# Nanobody mutations at a glycine-rich site on a barstar domain protein

A tryptophan just beyond a run of glycines distinguishes this site on a barstar (barnase inhibitor) domain-containing protein from Oxalobacteraceae. The binder was a nanobody of 115 residues. All structures and binding outcomes described here were computed, and none was measured in an assay.

Target sequence: MKTYQLDCSQISLEDHFWQLYLETVRPDGAEYFGRNLSAFRDAVSGGGPGWPGECRITVVNTENLQRREEQFFSGFQRIARELAEYSGVSIVFE

Starting nanobody: QVQLQESGGGLVQPGGSLRLSCAASGSVSSILFMGWYRQPPGKQREWVATINKIGRTSYADSVKGRFAISRDNAKNTVYLQMNDLKPEDTAVYYCNAGVGSEKSWGQGTQVTVSS

This is the structural model for those sequences.
Amino acid sequence: MKTYQLDCSQISLEDHFWQLYLETVRPDGAEYFGRNLSAFRDAVSGGGPGWPGECRITVVNTENLQRREEQFFSGFQRIARELAEYSGVSIVFE
Amino acid sequence: QVQLQESGGGLVQPGGSLRLSCAASGSVSSILFMGWYRQPPGKQREWVATINKIGRTSYADSVKGRFAISRDNAKNTVYLQMNDLKPEDTAVYYCNAGVGSEKSWGQGTQVTVSS
Repeated sequence: MKTYQLDCSQISLEDHFWQLYLETVRPDGAEYFGRNLSAFRDAVSGGGPGWPGECRITVVNTENLQRREEQFFSGFQRIARELAEYSGVSIVFE
Repeated sequence: QVQLQESGGGLVQPGGSLRLSCAASGSVSSILFMGWYRQPPGKQREWVATINKIGRTSYADSVKGRFAISRDNAKNTVYLQMNDLKPEDTAVYYCNAGVGSEKSWGQGTQVTVSS
């Protein structure tokens, strides 16, 4: 099973987070990925553009992102919890 | 190793309906999701609809309200019910399935919506 680390130490905005995701994971269909939470949910749960395959993703150093993009970060955490039961993608926050 | 076989494509008038089928065989217990992409003439393949392991469905905005994906677990078959078809729905429709870190694809079935 593949593992990825998303180090958010230099990340304070949603679009920068998506860029980090795409550069780190290099998922199938990356050039067509919609760069939003809905697109991410579709990718992970249903194999749309941006699907990372079966994997574990560790997200670290999220203080700036959480402060600057509170609504986005809360939504991402909610989606991560939802996906844990059926998607083959485990997302852990440290 | 999952093999996918599509059927149900054809020629239909605008406003008409078609039902596509995709039968899965092989290591079917490993499937995380099944769904449909389509490739319109001269365009890149685009996502249409997915149904996952727990039965959650998702749709591209262009087909919401008109297309419905469903699954028959006893037959390992996924269906795409396409209603109110429009000329822009003309495409080769491909079934896919997600297994591990890869997608399996069918050979495609042609849908043509023409007046």

Numbering is sequential along each chain and follows no antibody scheme. The starting model placed the nanobody across the target loop containing G46, G47, G48 and W51, with further contacts to target D28, Y32, D42, E54, E82 and Y86. Each mutant was made from, and compared with, the best design so far, termed the incumbent.

## F33L

F33L, in CDR1, was expected to reduce affinity. The phenylalanine had rested against target G46, G47 and W51, whereas the leucine mutant could not be placed with confidence. Glycines leave their backbone exposed, and a flat ring probably covered it better than a branched side chain could.

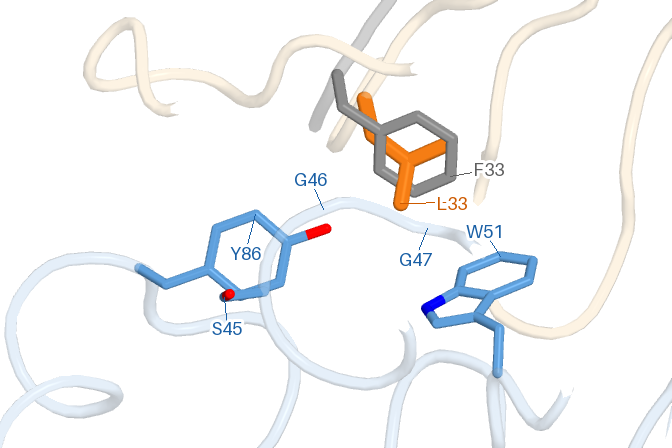
Binder F33L near target G46, G47 and W51, with the old side chain gray, the new one orange and target residues blue. The close-ups each come from a single predicted structure, whose polar contacts are dashed; the text counts only contacts that most of the models share.

## R56S

Predicted affinity was essentially unchanged by R56S in CDR2. The arginine had formed a salt bridge with target E82 while lying near the like charge of target R41; serine made no lasting contact. An attraction and a repulsion may have been removed together. R56 was retained.

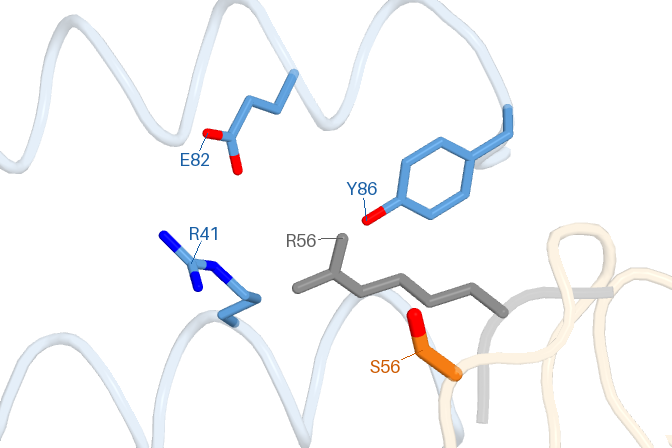
Binder R56S with target R41, E82 and Y86.

## K103R

The CDR3 mutation K103R produced a predicted gain. Arginine preserved the lysine's salt bridge with target D28, its hydrogen bond to the G47 backbone and its contact with G47 and W51. Elsewhere, binder S58 gained contact with target D42, and binder S101 a hydrogen bond to the target E54 backbone. The broad, planar guanidinium group may have seated the nanobody better. This mutant became the incumbent.

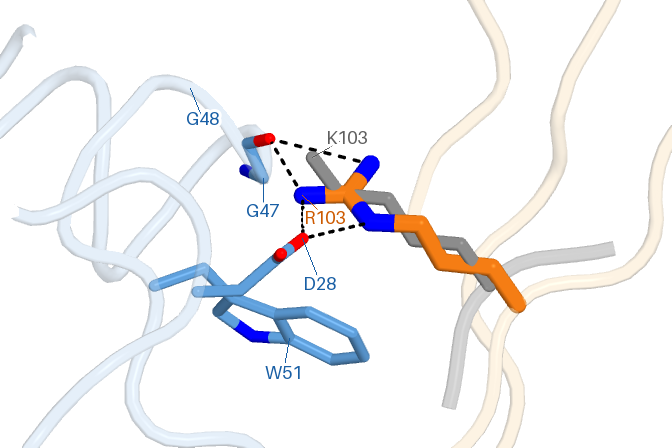
Binder K103R with target D28, G47, G48 and W51.

## R103S

Computed binding went down sharply with R103S, and no reliable pose emerged. Serine has neither the charge to pair with target D28 nor the length to lie along G47 and W51, which suggested that the interface depended on a long, basic residue here.

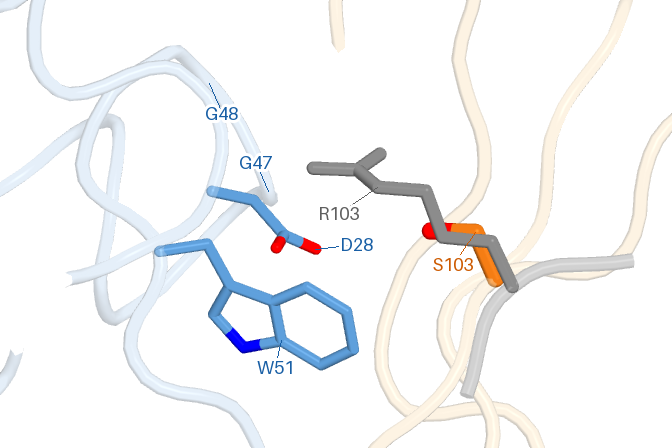
Binder R103S with target D28, G47, G48 and W51.

## S101P

S101P, also in CDR3, scored level with the incumbent in predicted affinity and was not adopted. Proline lost the serine's hydrogen bond to the target E54 backbone and only grazed W51, G53 and E54. Binder S58 also lost contact with target D42. These interactions apparently contributed little.

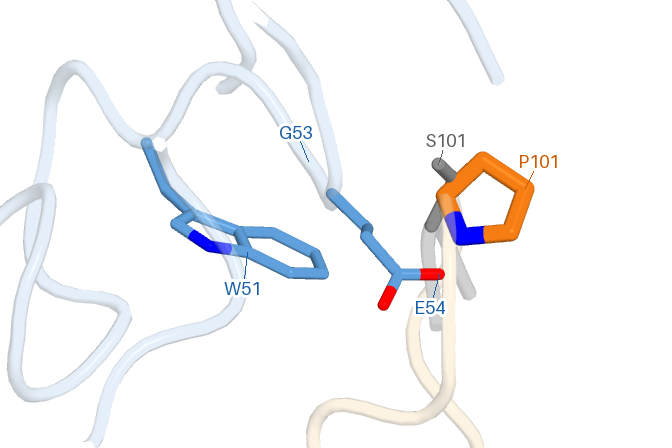
Binder S101P with target W51, G53 and E54.

## F33Y

F33Y brought a large predicted loss, and the mutant's placement was uncertain. Tyrosine differs from phenylalanine only by a hydroxyl, so aromaticity alone was insufficient. The space against target G46, G47 and W51 may have offered that group neither room nor a hydrogen-bonding partner.

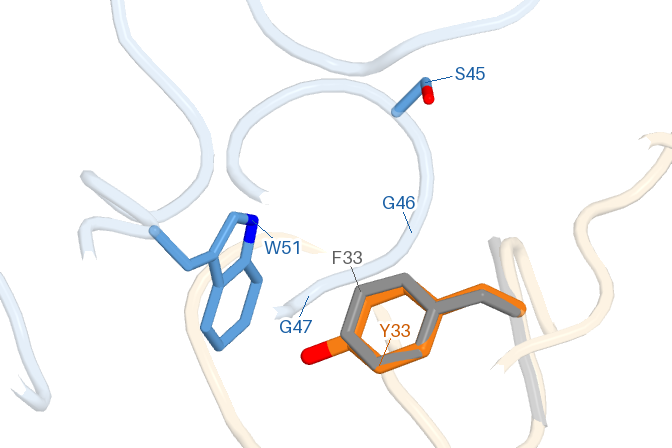
Binder F33Y, laid onto the earlier design's pose, with target S45, G46, G47 and W51.

## S101Y

Predicted affinity decreased with S101Y. Where serine had bonded only to the target E54 backbone, tyrosine lay against target M1, K2, G53 and E54 and hydrogen-bonded to the backbones of K2 and E54. These more extensive contacts did not explain the loss.

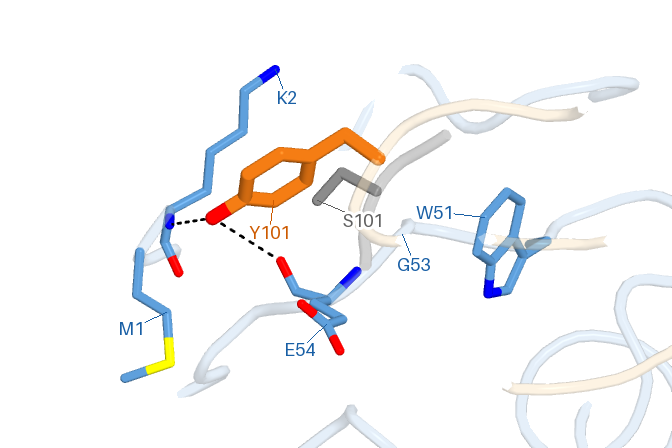
Binder S101Y with target M1, K2, W51, G53 and E54.

## I54Y

I54Y, in CDR2, was expected to reduce affinity greatly. Isoleucine had provided a compact hydrophobic contact with target Y86, and the tyrosine mutant had no dependable pose. A second aromatic ring was perhaps too bulky to fit beside the target's own.

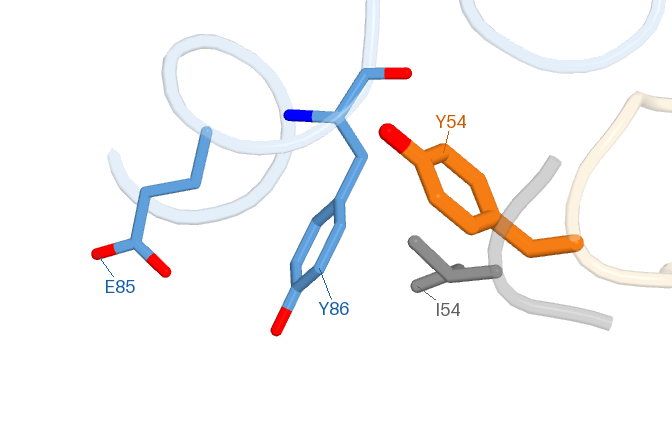
Binder I54Y with target E85 and Y86.

## F33S

F33S scored far below the incumbent in predicted affinity, again without a trustworthy model of the complex. A small, polar serine would presumably have left bare the surface of target G46, G47 and W51 that phenylalanine had covered.

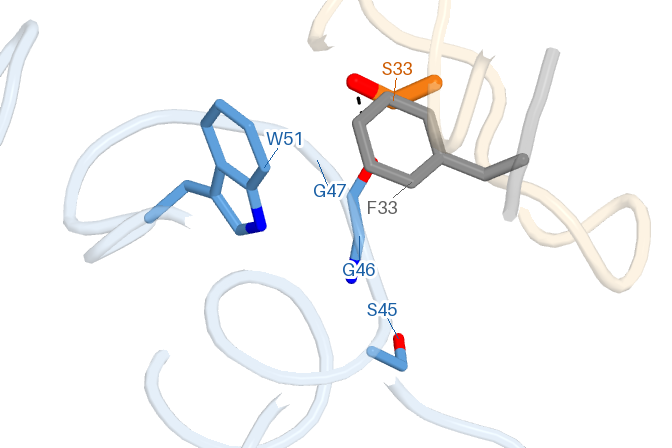
Binder F33S with target S45, G46, G47 and W51.

## S58T

With S58T in CDR2, computed binding went down. Serine had both touched and hydrogen-bonded to target D42; threonine kept the contact but lost the bond. Its added methyl group may have crowded the site or turned the hydroxyl away.

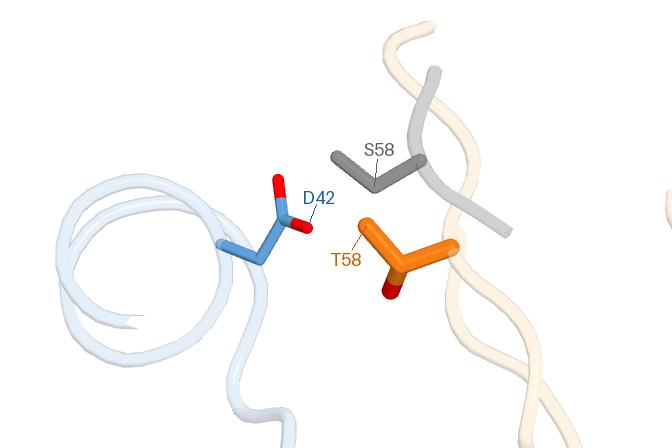
Binder S58T with target D42.

## F33L in the K103R background

Repeated in this background, F33L gave a large predicted loss. Once more, no credible pose was found without the ring against target G46, G47 and W51. Arginine at binder position 103 evidently could not compensate.

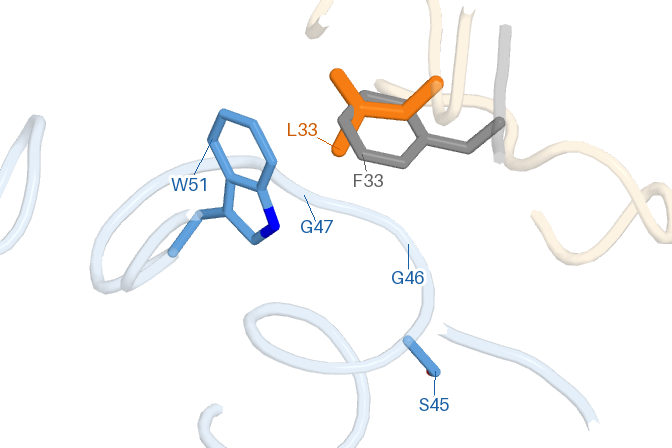
Binder F33L with target S45, G46, G47 and W51.

## L32Y

Predicted affinity increased with L32Y in CDR1. Leucine had only brushed target Y86 and G88, whereas tyrosine lay against E54, Y86, S87 and G88 and hydrogen-bonded to E54. The ring appeared to fill underused space while bringing its hydroxyl to a polar partner. The mutation was carried forward.

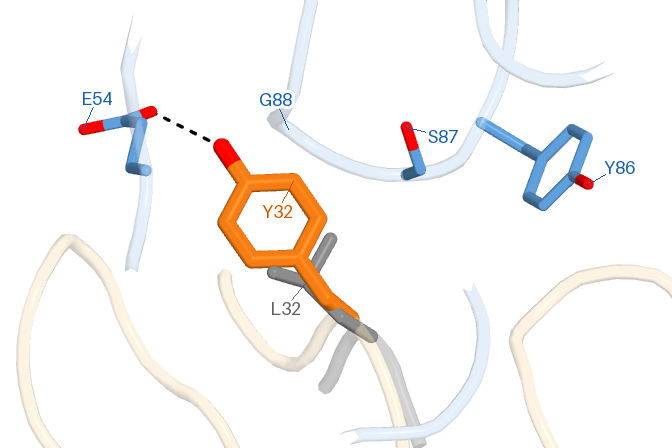
Binder L32Y with target E54, Y86, S87 and G88.

## Y32K

Y32K in the binder was expected to reduce affinity. Lysine gave up the tyrosine's packing and hydrogen bond, making only marginal contact with target S45 and Y86, and binder W47 lost contact with target D42. No salt bridge formed with target E54, so positive charge seemed a poor substitute for the ring's shape.

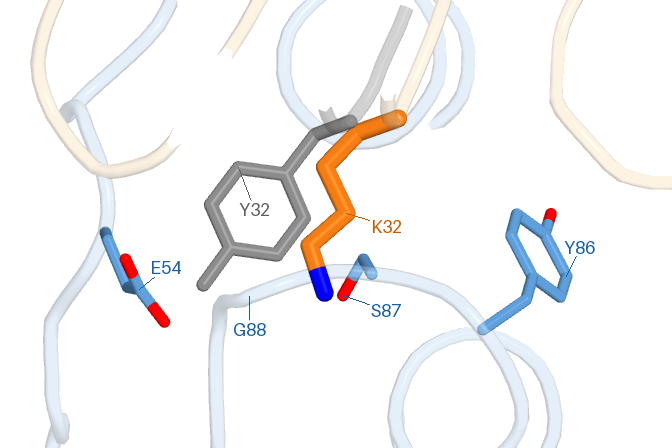
Binder Y32K with target E54, Y86, S87 and G88.

## S101R

Computed binding went up with S101R. In this incumbent, serine had made only glancing contact with target W51, G53 and E54. Arginine extended along target K2 and E54 and hydrogen-bonded to Y4 and to the backbones of P52 and E54. Since tyrosine had added contacts without benefit, the gain probably reflected arginine's flexible reach and multiple donors more than its size. This mutant became the incumbent.

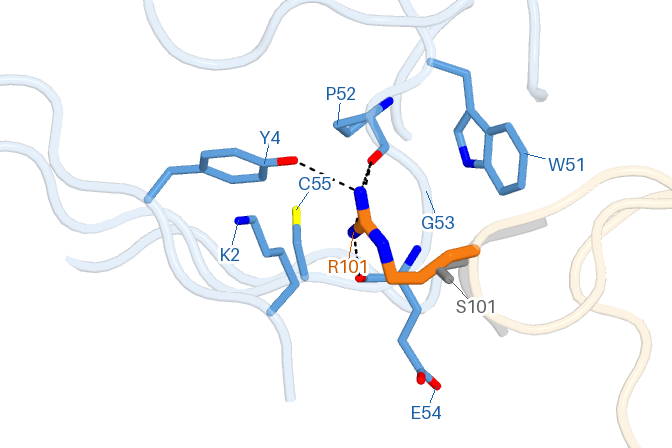
Binder S101R with target K2, Y4, P52, E54 and neighboring residues.

## T50A

T50A, in CDR2, was expected to enhance affinity and was kept. Alanine still touched target G46 but lacked the threonine's hydrogen bond to its backbone. Hydrogen bonds from binder N52 to the target S45 backbone and from binder S58 to target D42 also disappeared. The contacts therefore did not explain the gain, although a smaller side chain may have fitted more easily against the glycine loop. The result also suggested that the missing D42 bond was not the whole explanation for S58T.

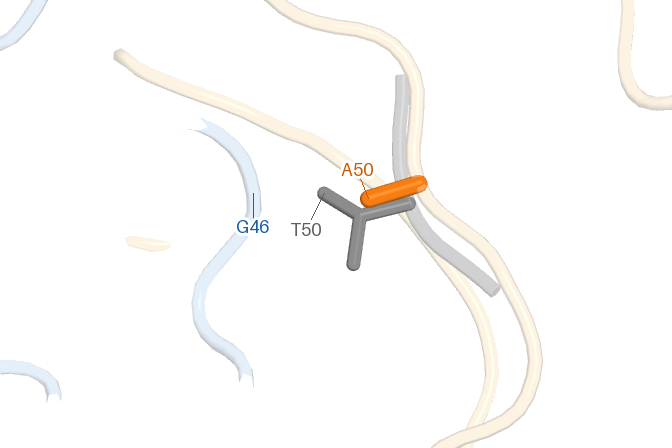
Binder T50A with target G46.

## R101G

R101G scored below the incumbent in predicted affinity. Glycine scarcely reached target W51, G53 and E54, and forfeited the arginine's hydrogen bonds to Y4, P52 and E54. This supported a direct contribution from the arginine side chain, though added loop flexibility may also have mattered.

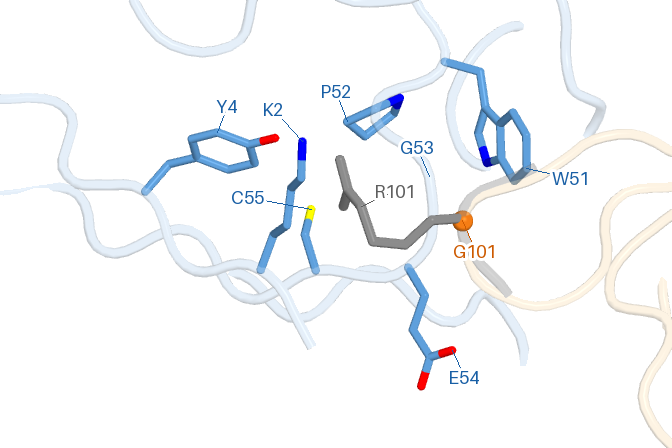
Binder R101G with target K2, Y4, P52, E54 and neighboring residues.

## K53R

K53R, in CDR2, left computed binding about the same. Both residues leaned on target Y86 and neither formed a salt bridge, so the guanidinium group apparently had nothing to add. Lysine was retained.

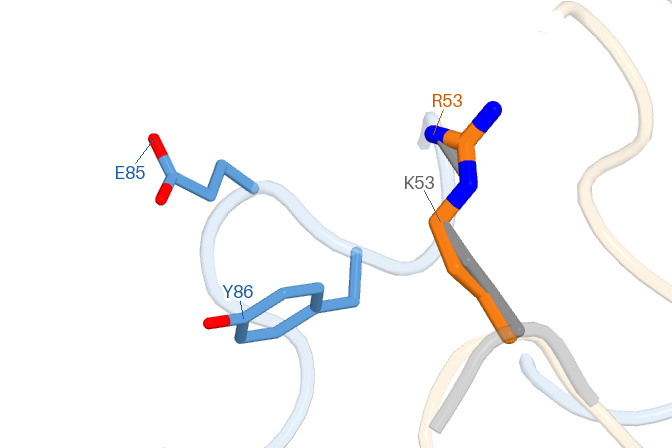
Binder K53R with target E85 and Y86.

## The final design and the preferences of the site

The best design carried L32Y/T50A/S101R/K103R. Its interface was modelled with confidence, and its predicted affinity was far above that of the starting nanobody.

Final sequence: QVQLQESGGGLVQPGGSLRLSCAASGSVSSIYFMGWYRQPPGKQREWVAAINKIGRTSYADSVKGRFAISRDNAKNTVYLQMNDLKPEDTAVYYCNAGVGRERSWGQGTQVTVSS

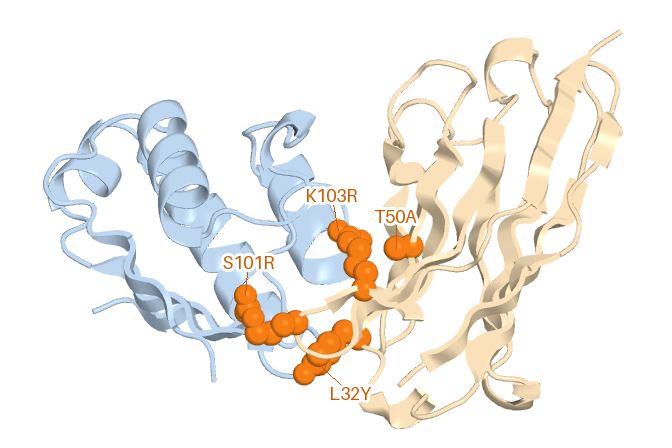
The final complex, with the target pale blue, the binder pale orange and side chains that differ from the start as orange spheres.

At the center of the interface, the predictions favored phenylalanine at binder position 33 against target G46, G47 and W51, and a long, basic residue, preferably arginine, at 103 to pair with target D28. Alanine was preferred to threonine at binder position 50, facing target G46. Binder framework residues Y37 and W47 also engaged the glycine loop, and binder G100 bonded backbone to backbone with target E54, but these were never varied.

Around that center, the predictions favored tyrosine at binder position 32 and arginine at 101, both contacting target E54, with compact isoleucine at 54 beside target Y86 and serine at 58 near target D42. Binder positions 53 and 56 tolerated the one substitution tried at each. The changes to avoid, on these predictions, were leucine, serine or tyrosine at binder position 33, serine at 103, tyrosine at 54, tyrosine or glycine at 101, lysine at 32 and threonine at 58.